The target is excisionase from Enterobacterales.

Target sequence: MDDILLTSDLTSRYKISRKTLWSWQSTETMPRGFAKPFPAPDFPGNPNRWKSESVKEWEGVKQPIN

Starting antibody Fv, with heavy and light chains each numbered sequentially: VH: EVKLEESGGGLVQPGGSMKLSCATSGFTSDAVLMDWVRQSPEKGLEWVAEIQDKIRGYATYYAESVKGRFTISRDDSKRRVYLQMNTLRAEDTGIYYCTGGTPDDGEYEYWGQGTLVTVSA VL: DVVMTQTPLSLPVSLGNQASISCRSSQSLVDKYGNNMLHWYLQKPGQSPKLLIYKASNRASGVPDRFSGSGSGTDFTLKISRVEAEDLGVYFCSQDLGDYLTFGSGTKLEIK

A model of the two together, with the target as the first chain:
């Protein structure tokens, strides 16, 4: 239960719009300096669901925040 | 040139169903978000639903007022976005616009002309 | 939900004069990058809305420089320096920080 993140959890976590999160999810649209795109949902669907560990693994890769 | 064209609106009784269609053209790729926004005199502009592209898993999002009653879908081969509306209520009356694009420079740069949905006994 | 409050609801103005429209949000619209996720649209009579200003102050393509947006956080302003007849219509602010888009109630710009 606490291991699953929804889109709303991610937009709240990062203080971004849903459309910004959309841009993070592809090499072609992600910000310059991201080492890799935001991970695909661990459980695609309506809603999409991510394991917290997948998100934390991505966060552990050095990203330009500013 | 990007063009969006809605169709499928009309008169329907409360509790009825209706399917709206949005023909899209001019986008350089299928990597676009598409939304429905409706407008009524009482509520003004109101976001209804969004569907994202294939790379983002065709993720869908709905306003609370329409969850469980409306379904957004898309068919990239036909370049169409759809809104299936079930269990319609009087408060669903309004002009329905499809809108979308990529959020590179701004939100919802492209809008269709709108299609009128009237829910009345 | 984020509530967007526009003032005034109706704005009569003489051609050539300045118009100023206010939009206030119930929460800060600043994202983690410092962007103000506030947008302005114009809906001319009989037409669909069209984007004027995105992220508080950036003019959309083809929008004349007599339109300008300003403000940050929760308080935002759209100014039209010299109103022309083609500027008539209803102006909406919107926000999309977080889960979904919400709109202000609109400001009708009309010639007095």

Every structure and binding outcome here is a prediction from modeled complexes, not a measurement.

The first mutant combined heavy Leu33Met and Arg56Lys. Leu33, in CDR-H1, lay against target Lys19 and Trp22, while Arg56, in CDR-H2, touched target Trp22 and Gln25 and hydrogen bonded to Thr29 and the Trp22 backbone. The pair was predicted to impair binding. No reliable complex emerged, and neither mutation could be singled out.

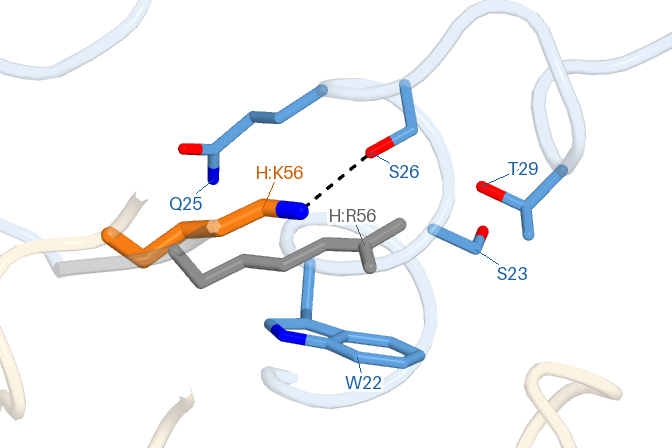
Heavy Arg56Lys near target Trp22, Gln25 and Thr29, with the old side chain gray, the new one orange and target residues blue. Only one of the repeated predictions is pictured each time, with dashes for its possible hydrogen bonds; some don't hold up in repeat predictions, and the text doesn't count them.

Heavy Asp53Glu and Ala59Tyr came next, both in CDR-H2. Asp53 hydrogen bonded to target Trp22, and Ala59 grazed target Asn46 and Asn48. Together they were computed to be unfavorable. The binder's placement was uncertain, though either larger side chain might have crowded the loop.

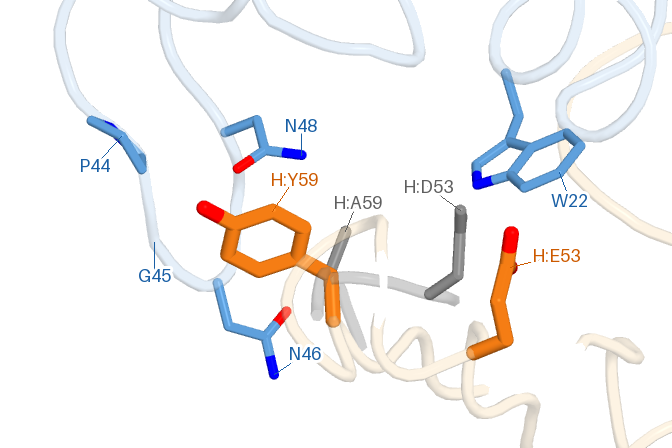
Heavy Asp53Glu and Ala59Tyr with target Trp22, Asn46 and Asn48.

Heavy Arg56Leu and Tyr108Glu replaced the arginine beside target Trp22 and a CDR-H3 tyrosine that only brushed target Lys19. This mutant was expected to hurt binding badly. It gave no trustworthy pose, but leucine could not have supplied the arginine's side-chain hydrogen bonds.

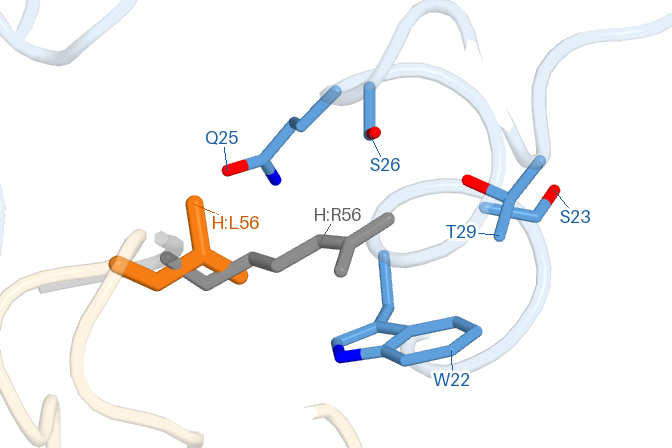
Heavy Arg56Leu, overlaid on the earlier pose, near target Trp22, Gln25 and Thr29.

Heavy Arg56Ile changed only the residue touching target Trp22, Gln25 and Thr29. It was predicted to impair binding. The complex was poorly defined, but the single substitution suggested that a short, branched hydrocarbon could not replace arginine's reach and polar tip.

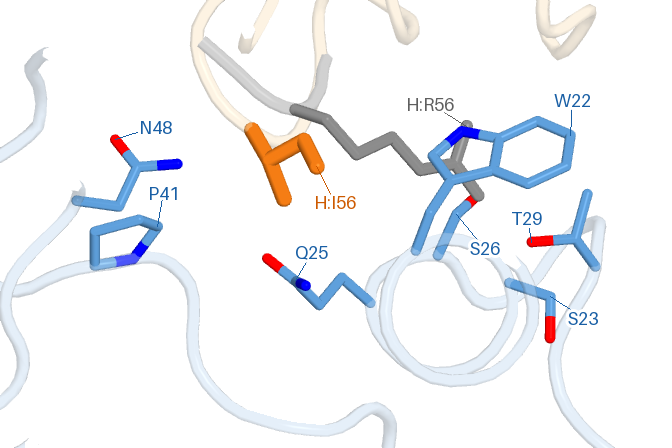
Heavy Arg56Ile near target Trp22, Gln25 and Thr29.

Heavy Arg56Leu was then paired with light Lys32Ser. Besides the arginine's contacts around target Trp22, this involved a CDR-L1 lysine that rested on target Tyr14 and Ile16 and shared a backbone hydrogen bond with Lys15. The combination was computed to be strongly unfavorable, with no dependable pose. Like every mutant lacking Arg56, it fell short, which left the serine's own effect unknown.

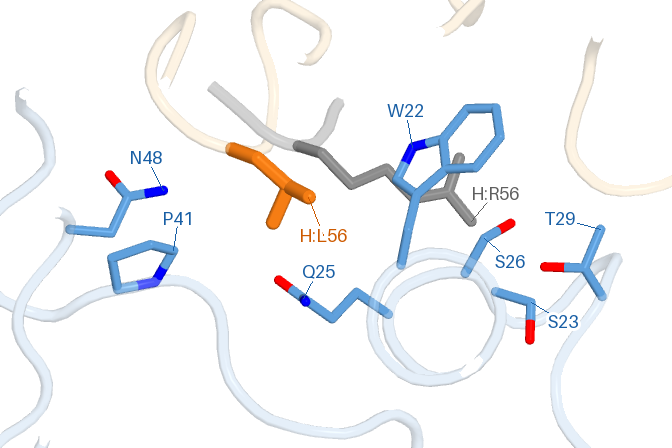
Heavy Arg56Leu with target Trp22, Gln25, Pro41 and Asn48.

Light Asp96Lys reversed the charge of a CDR-L3 residue in slight contact with target Ser17 and Lys19. Binding was predicted to be severely impaired. The model settled on no clear arrangement, though repulsion between the new lysine and target Lys19 was a plausible cause.

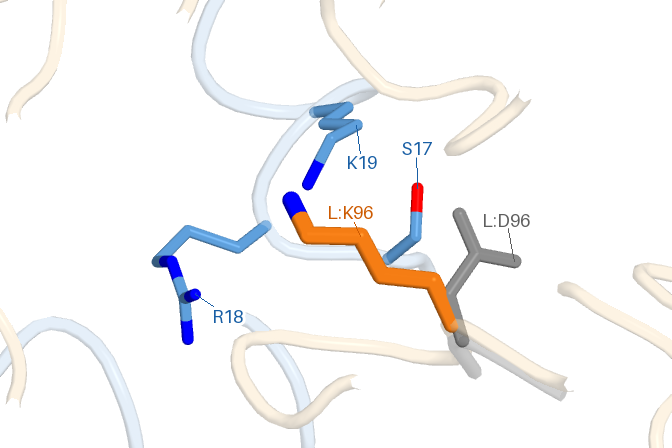
Light Asp96Lys, overlaid on the earlier pose, beside target Ser17, Arg18 and Lys19.

Heavy Glu50Leu altered the CDR-H2 residue that formed a salt bridge with target Arg18. The mutation was expected to hurt greatly. No credible pose remained, perhaps because leucine left the arginine's charge without a partner.

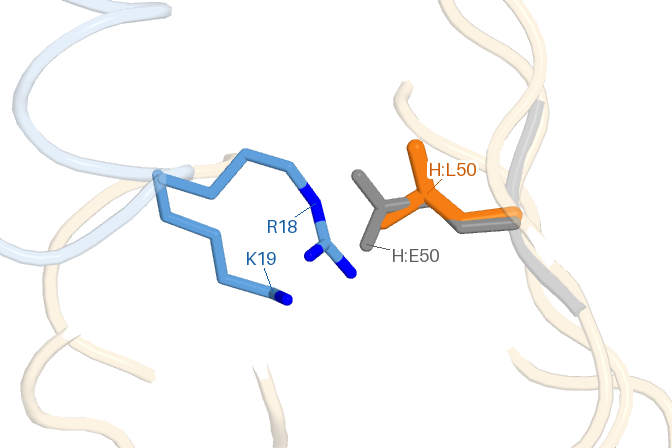
Heavy Glu50Leu, overlaid on the earlier pose, with target Arg18 and Lys19.

Light Gly98Arg added a side chain where the CDR-L3 backbone hydrogen bonded to the backbones of target Ile16 and Arg18. It was computed to be about neutral. The arginine found no lasting partner, and heavy Asp53 and light Asp99 lost their packing against target Trp22 and Ser8, respectively. Those contacts seemed dispensable, and the starting design was retained.

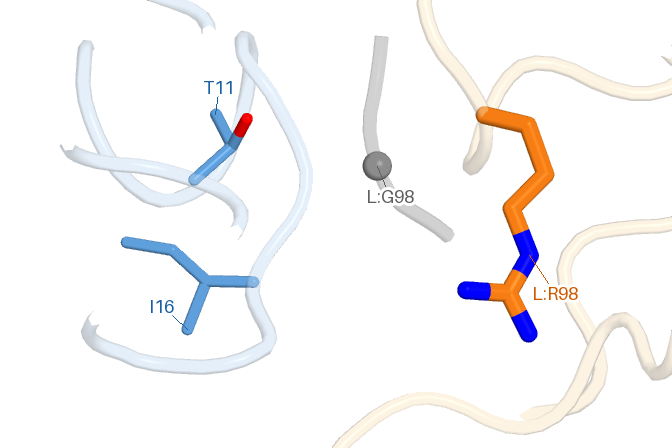
Light Gly98Arg near target Thr11 and Ile16.

Light Tyr33Leu replaced a CDR-L1 tyrosine that leaned on target Trp24 and hydrogen bonded to it. The change was predicted to improve binding greatly, making this the best design so far. Leucine nestled against target Trp24, Pro31 and Ile65, a nonpolar patch that probably suited a compact hydrocarbon better than a phenol. Elsewhere, heavy Asp35 gained a salt bridge to target Lys19, while heavy Gln52 and Arg56 each lost a contact with target Trp22, and heavy Tyr61 one with Thr7.

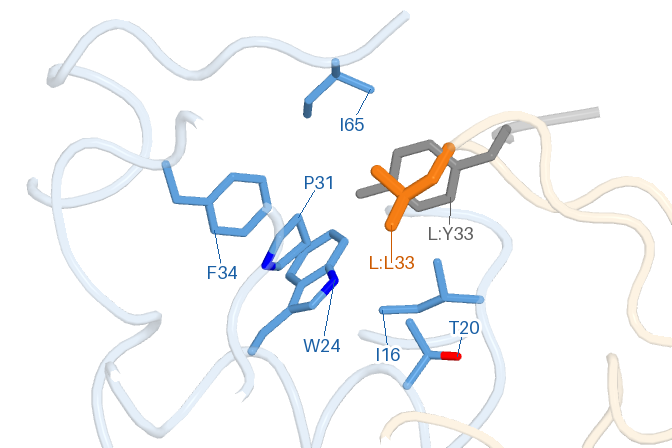
Light Tyr33Leu among target Trp24, Pro31 and Ile65.

With light Leu33 carried forward, heavy Glu50Trp replaced a glutamate that now bridged both target Arg18 and Lys19. It was computed to be highly unfavorable, and its pose was unresolved. As with leucine, the missing negative charge was the likely problem.

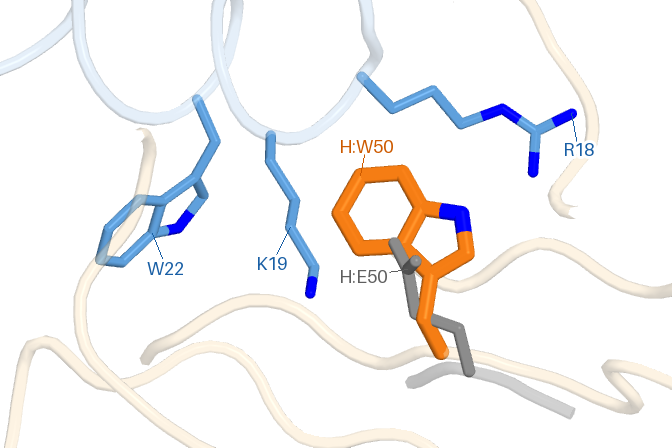
Heavy Glu50Trp beside target Arg18, Lys19 and Trp22.

Light Asp96Ile revisited the aspartate at the edge of target Ser17 and Lys19. Predicted binding hardly changed, and the mutation was not kept. Isoleucine lay against target Lys19 and hydrogen bonded through its backbone to Ser17. Heavy Pro103 also reached target Lys19, but light Lys32 lost its backbone bond to target Lys15. The acid was apparently optional, so the earlier lysine had probably suffered from its positive charge.

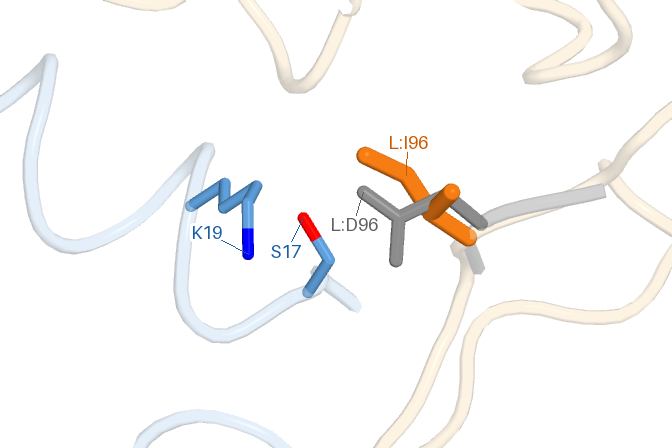
Light Asp96Ile with target Ser17 and Lys19.

Heavy Ile55Tyr enlarged a CDR-H2 residue that skimmed target Ala40, Pro41 and Pro44. It was expected neither to help nor to hurt, and was set aside. The tyrosine remained peripheral, which probably explained its small effect. Heavy Glu107 gained a salt bridge to target Lys19, and heavy Arg56 lost its packing against target Gln25.

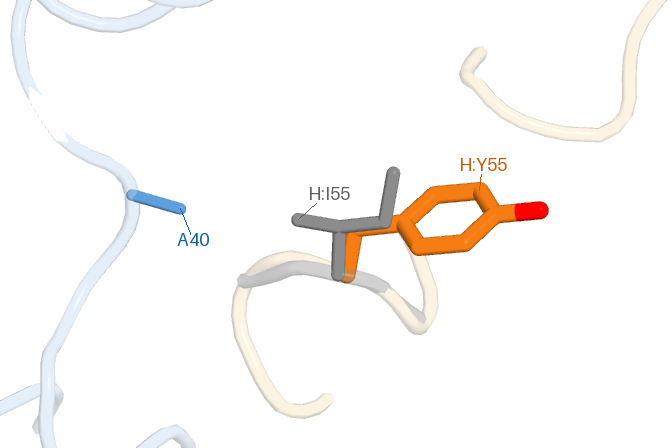
Heavy Ile55Tyr near target Ala40.

Light Lys32Ser was now tried alone, at a lysine that touched target Tyr14 and shared a backbone bond with Lys15. It was computed to be favorable and joined the best design so far. Serine kept that bond and added hydrogen bonds to the target's Tyr14 backbone and to Asn66, while heavy Pro103 gained contact with target Lys19. A small polar residue seemed to fit these backbone groups better. In hindsight, heavy Arg56Leu was the likelier burden in the earlier pairing.

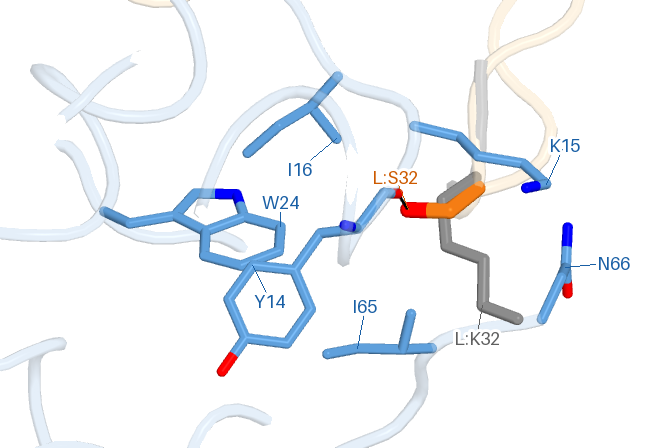
Light Lys32Ser with target Tyr14, Lys15 and Asn66.

Heavy Ala59Gln lengthened a residue that lightly touched target Gly45, Asn46 and Asn48. This was expected to hurt considerably. Glutamine met target Pro47 and hydrogen bonded to Asn48, and heavy Gln52 and Arg56 regained contacts with target Trp22. However, heavy Thr60 lost its backbone bond to target Asn46, and light Leu33 left target Pro31. The extra bulk may have shifted the binder's seating.

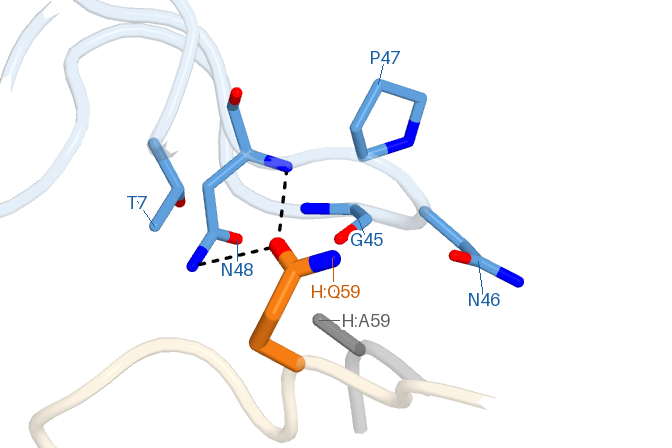
Heavy Ala59Gln beside target Asn46, Pro47 and Asn48.

Heavy Ala59Asp put a shorter, charged side chain against the same target loop. It was predicted to impair binding sharply. Aspartate also reached target Pro47 and Asn48, and heavy Thr60 again lost its backbone bond to target Asn46. The salt bridges from heavy Asp35 and Glu50 to target Lys19 disappeared too. All three replacements tried at position 59 were consistent with a site that had little room beyond alanine.

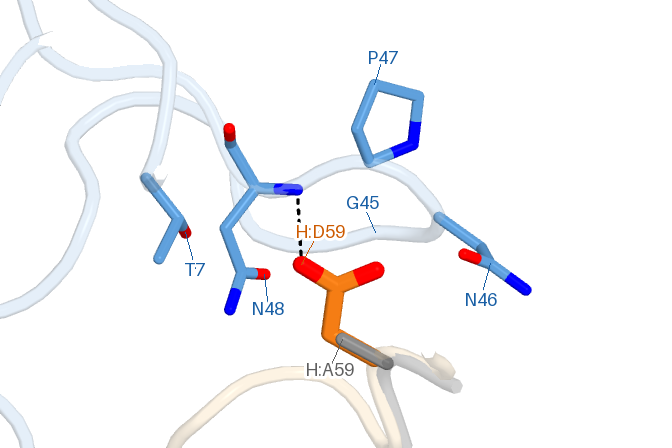
Heavy Ala59Asp beside target Asn46, Pro47 and Asn48.

Heavy Glu50Phe placed an aromatic ring where glutamate paired with target Arg18 and Lys19. It was computed to be very unfavorable, with no convincing pose. Three nonpolar residues of different sizes had now fared similarly, pointing to a need for the carboxylate.

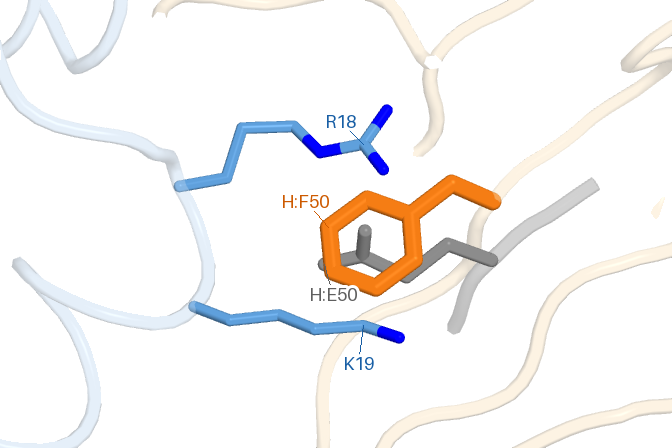
Heavy Glu50Phe with target Arg18 and Lys19.

Heavy Pro103Asn and Asp104Asn changed neighbors in CDR-H3. The proline rested against target Lys19 and Trp22, and the aspartate grazed target Ser23 and Thr29. The pair was predicted to improve binding, and both entered the best design so far. Asn103 only brushed target Thr29, Asn104 only brushed target Lys19 and Trp22, and heavy Thr102 lost contact with target Trp22. These contacts did not explain the gain, and neither mutation could be credited alone.

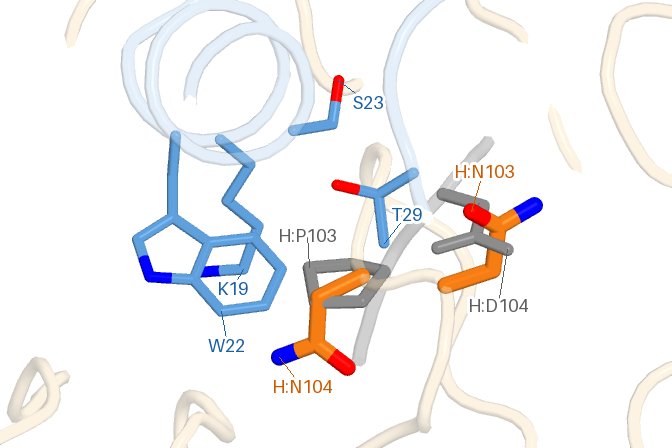
Heavy Pro103Asn and Asp104Asn near target Lys19, Trp22, Ser23 and Thr29.

Light Asp99Trp replaced a CDR-L3 residue whose backbone hydrogen bonded to target Arg18. It was computed to make little difference and was not adopted. Tryptophan preserved the bond and spread over target Thr7, Ser8 and Arg18, while heavy Asp105 lost its packing against target Thr20. The backbone seemed to matter more here than the side chain.

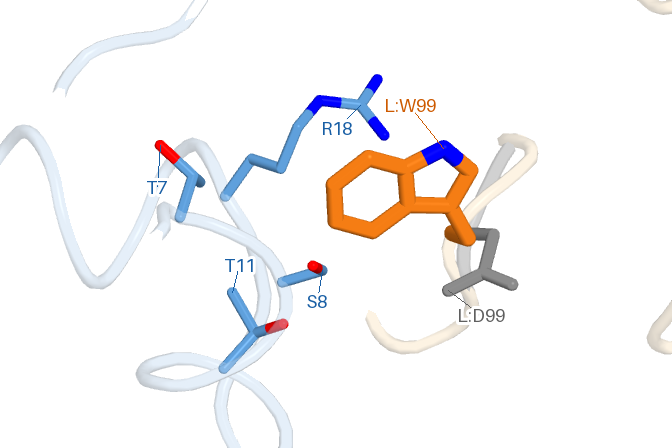
Light Asp99Trp with target Thr7, Ser8 and Arg18.

The best design overall carried light Lys32Ser and Tyr33Leu with heavy Pro103Asn and Asp104Asn. Its interface was modeled confidently, and it was predicted to bind far better than the start.

Final sequence: VH: EVKLEESGGGLVQPGGSMKLSCATSGFTSDAVLMDWVRQSPEKGLEWVAEIQDKIRGYATYYAESVKGRFTISRDDSKRRVYLQMNTLRAEDTGIYYCTGGTNNDGEYEYWGQGTLVTVSA VL: DVVMTQTPLSLPVSLGNQASISCRSSQSLVDSLGNNMLHWYLQKPGQSPKLLIYKASNRASGVPDRFSGSGSGTDFTLKISRVEAEDLGVYFCSQDLGDYLTFGSGTKLEIK

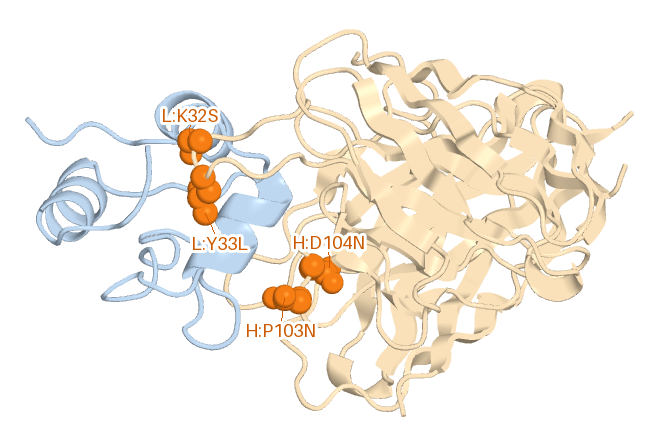
The final complex, with the target pale blue, the binder pale orange and the side chains that differ from the start as orange spheres.

The predictions favored a binder that met target Arg18 and Lys19 with acids, above all heavy Glu50, supported by heavy Asp35. Heavy Leu33, Asp53 and Arg56 surrounded target Trp22, and arginine was preferred at position 56, where it also reached target Gln25, Pro41 and Asn48. In the light chain, the target's Trp24 and Pro31 patch favored a compact hydrophobic leucine at 33, and the backbone around target Tyr14, Lys15 and Asn66 favored a small polar serine at 32. A small alanine at heavy 59 left heavy Thr60 bonded to target Asn46. The paired asparagines at heavy 103 and 104 were favored for unclear reasons, next to heavy Asp105, which hydrogen bonded to target Thr20.

The predictions argued against nonpolar residues at heavy 50 or 56, larger side chains at heavy 59, and a positive charge at light 96 beside target Lys19. Added bulk at heavy 55 or light 98 and 99 offered no computed benefit, and new contacts were a poor guide when they displaced existing ones.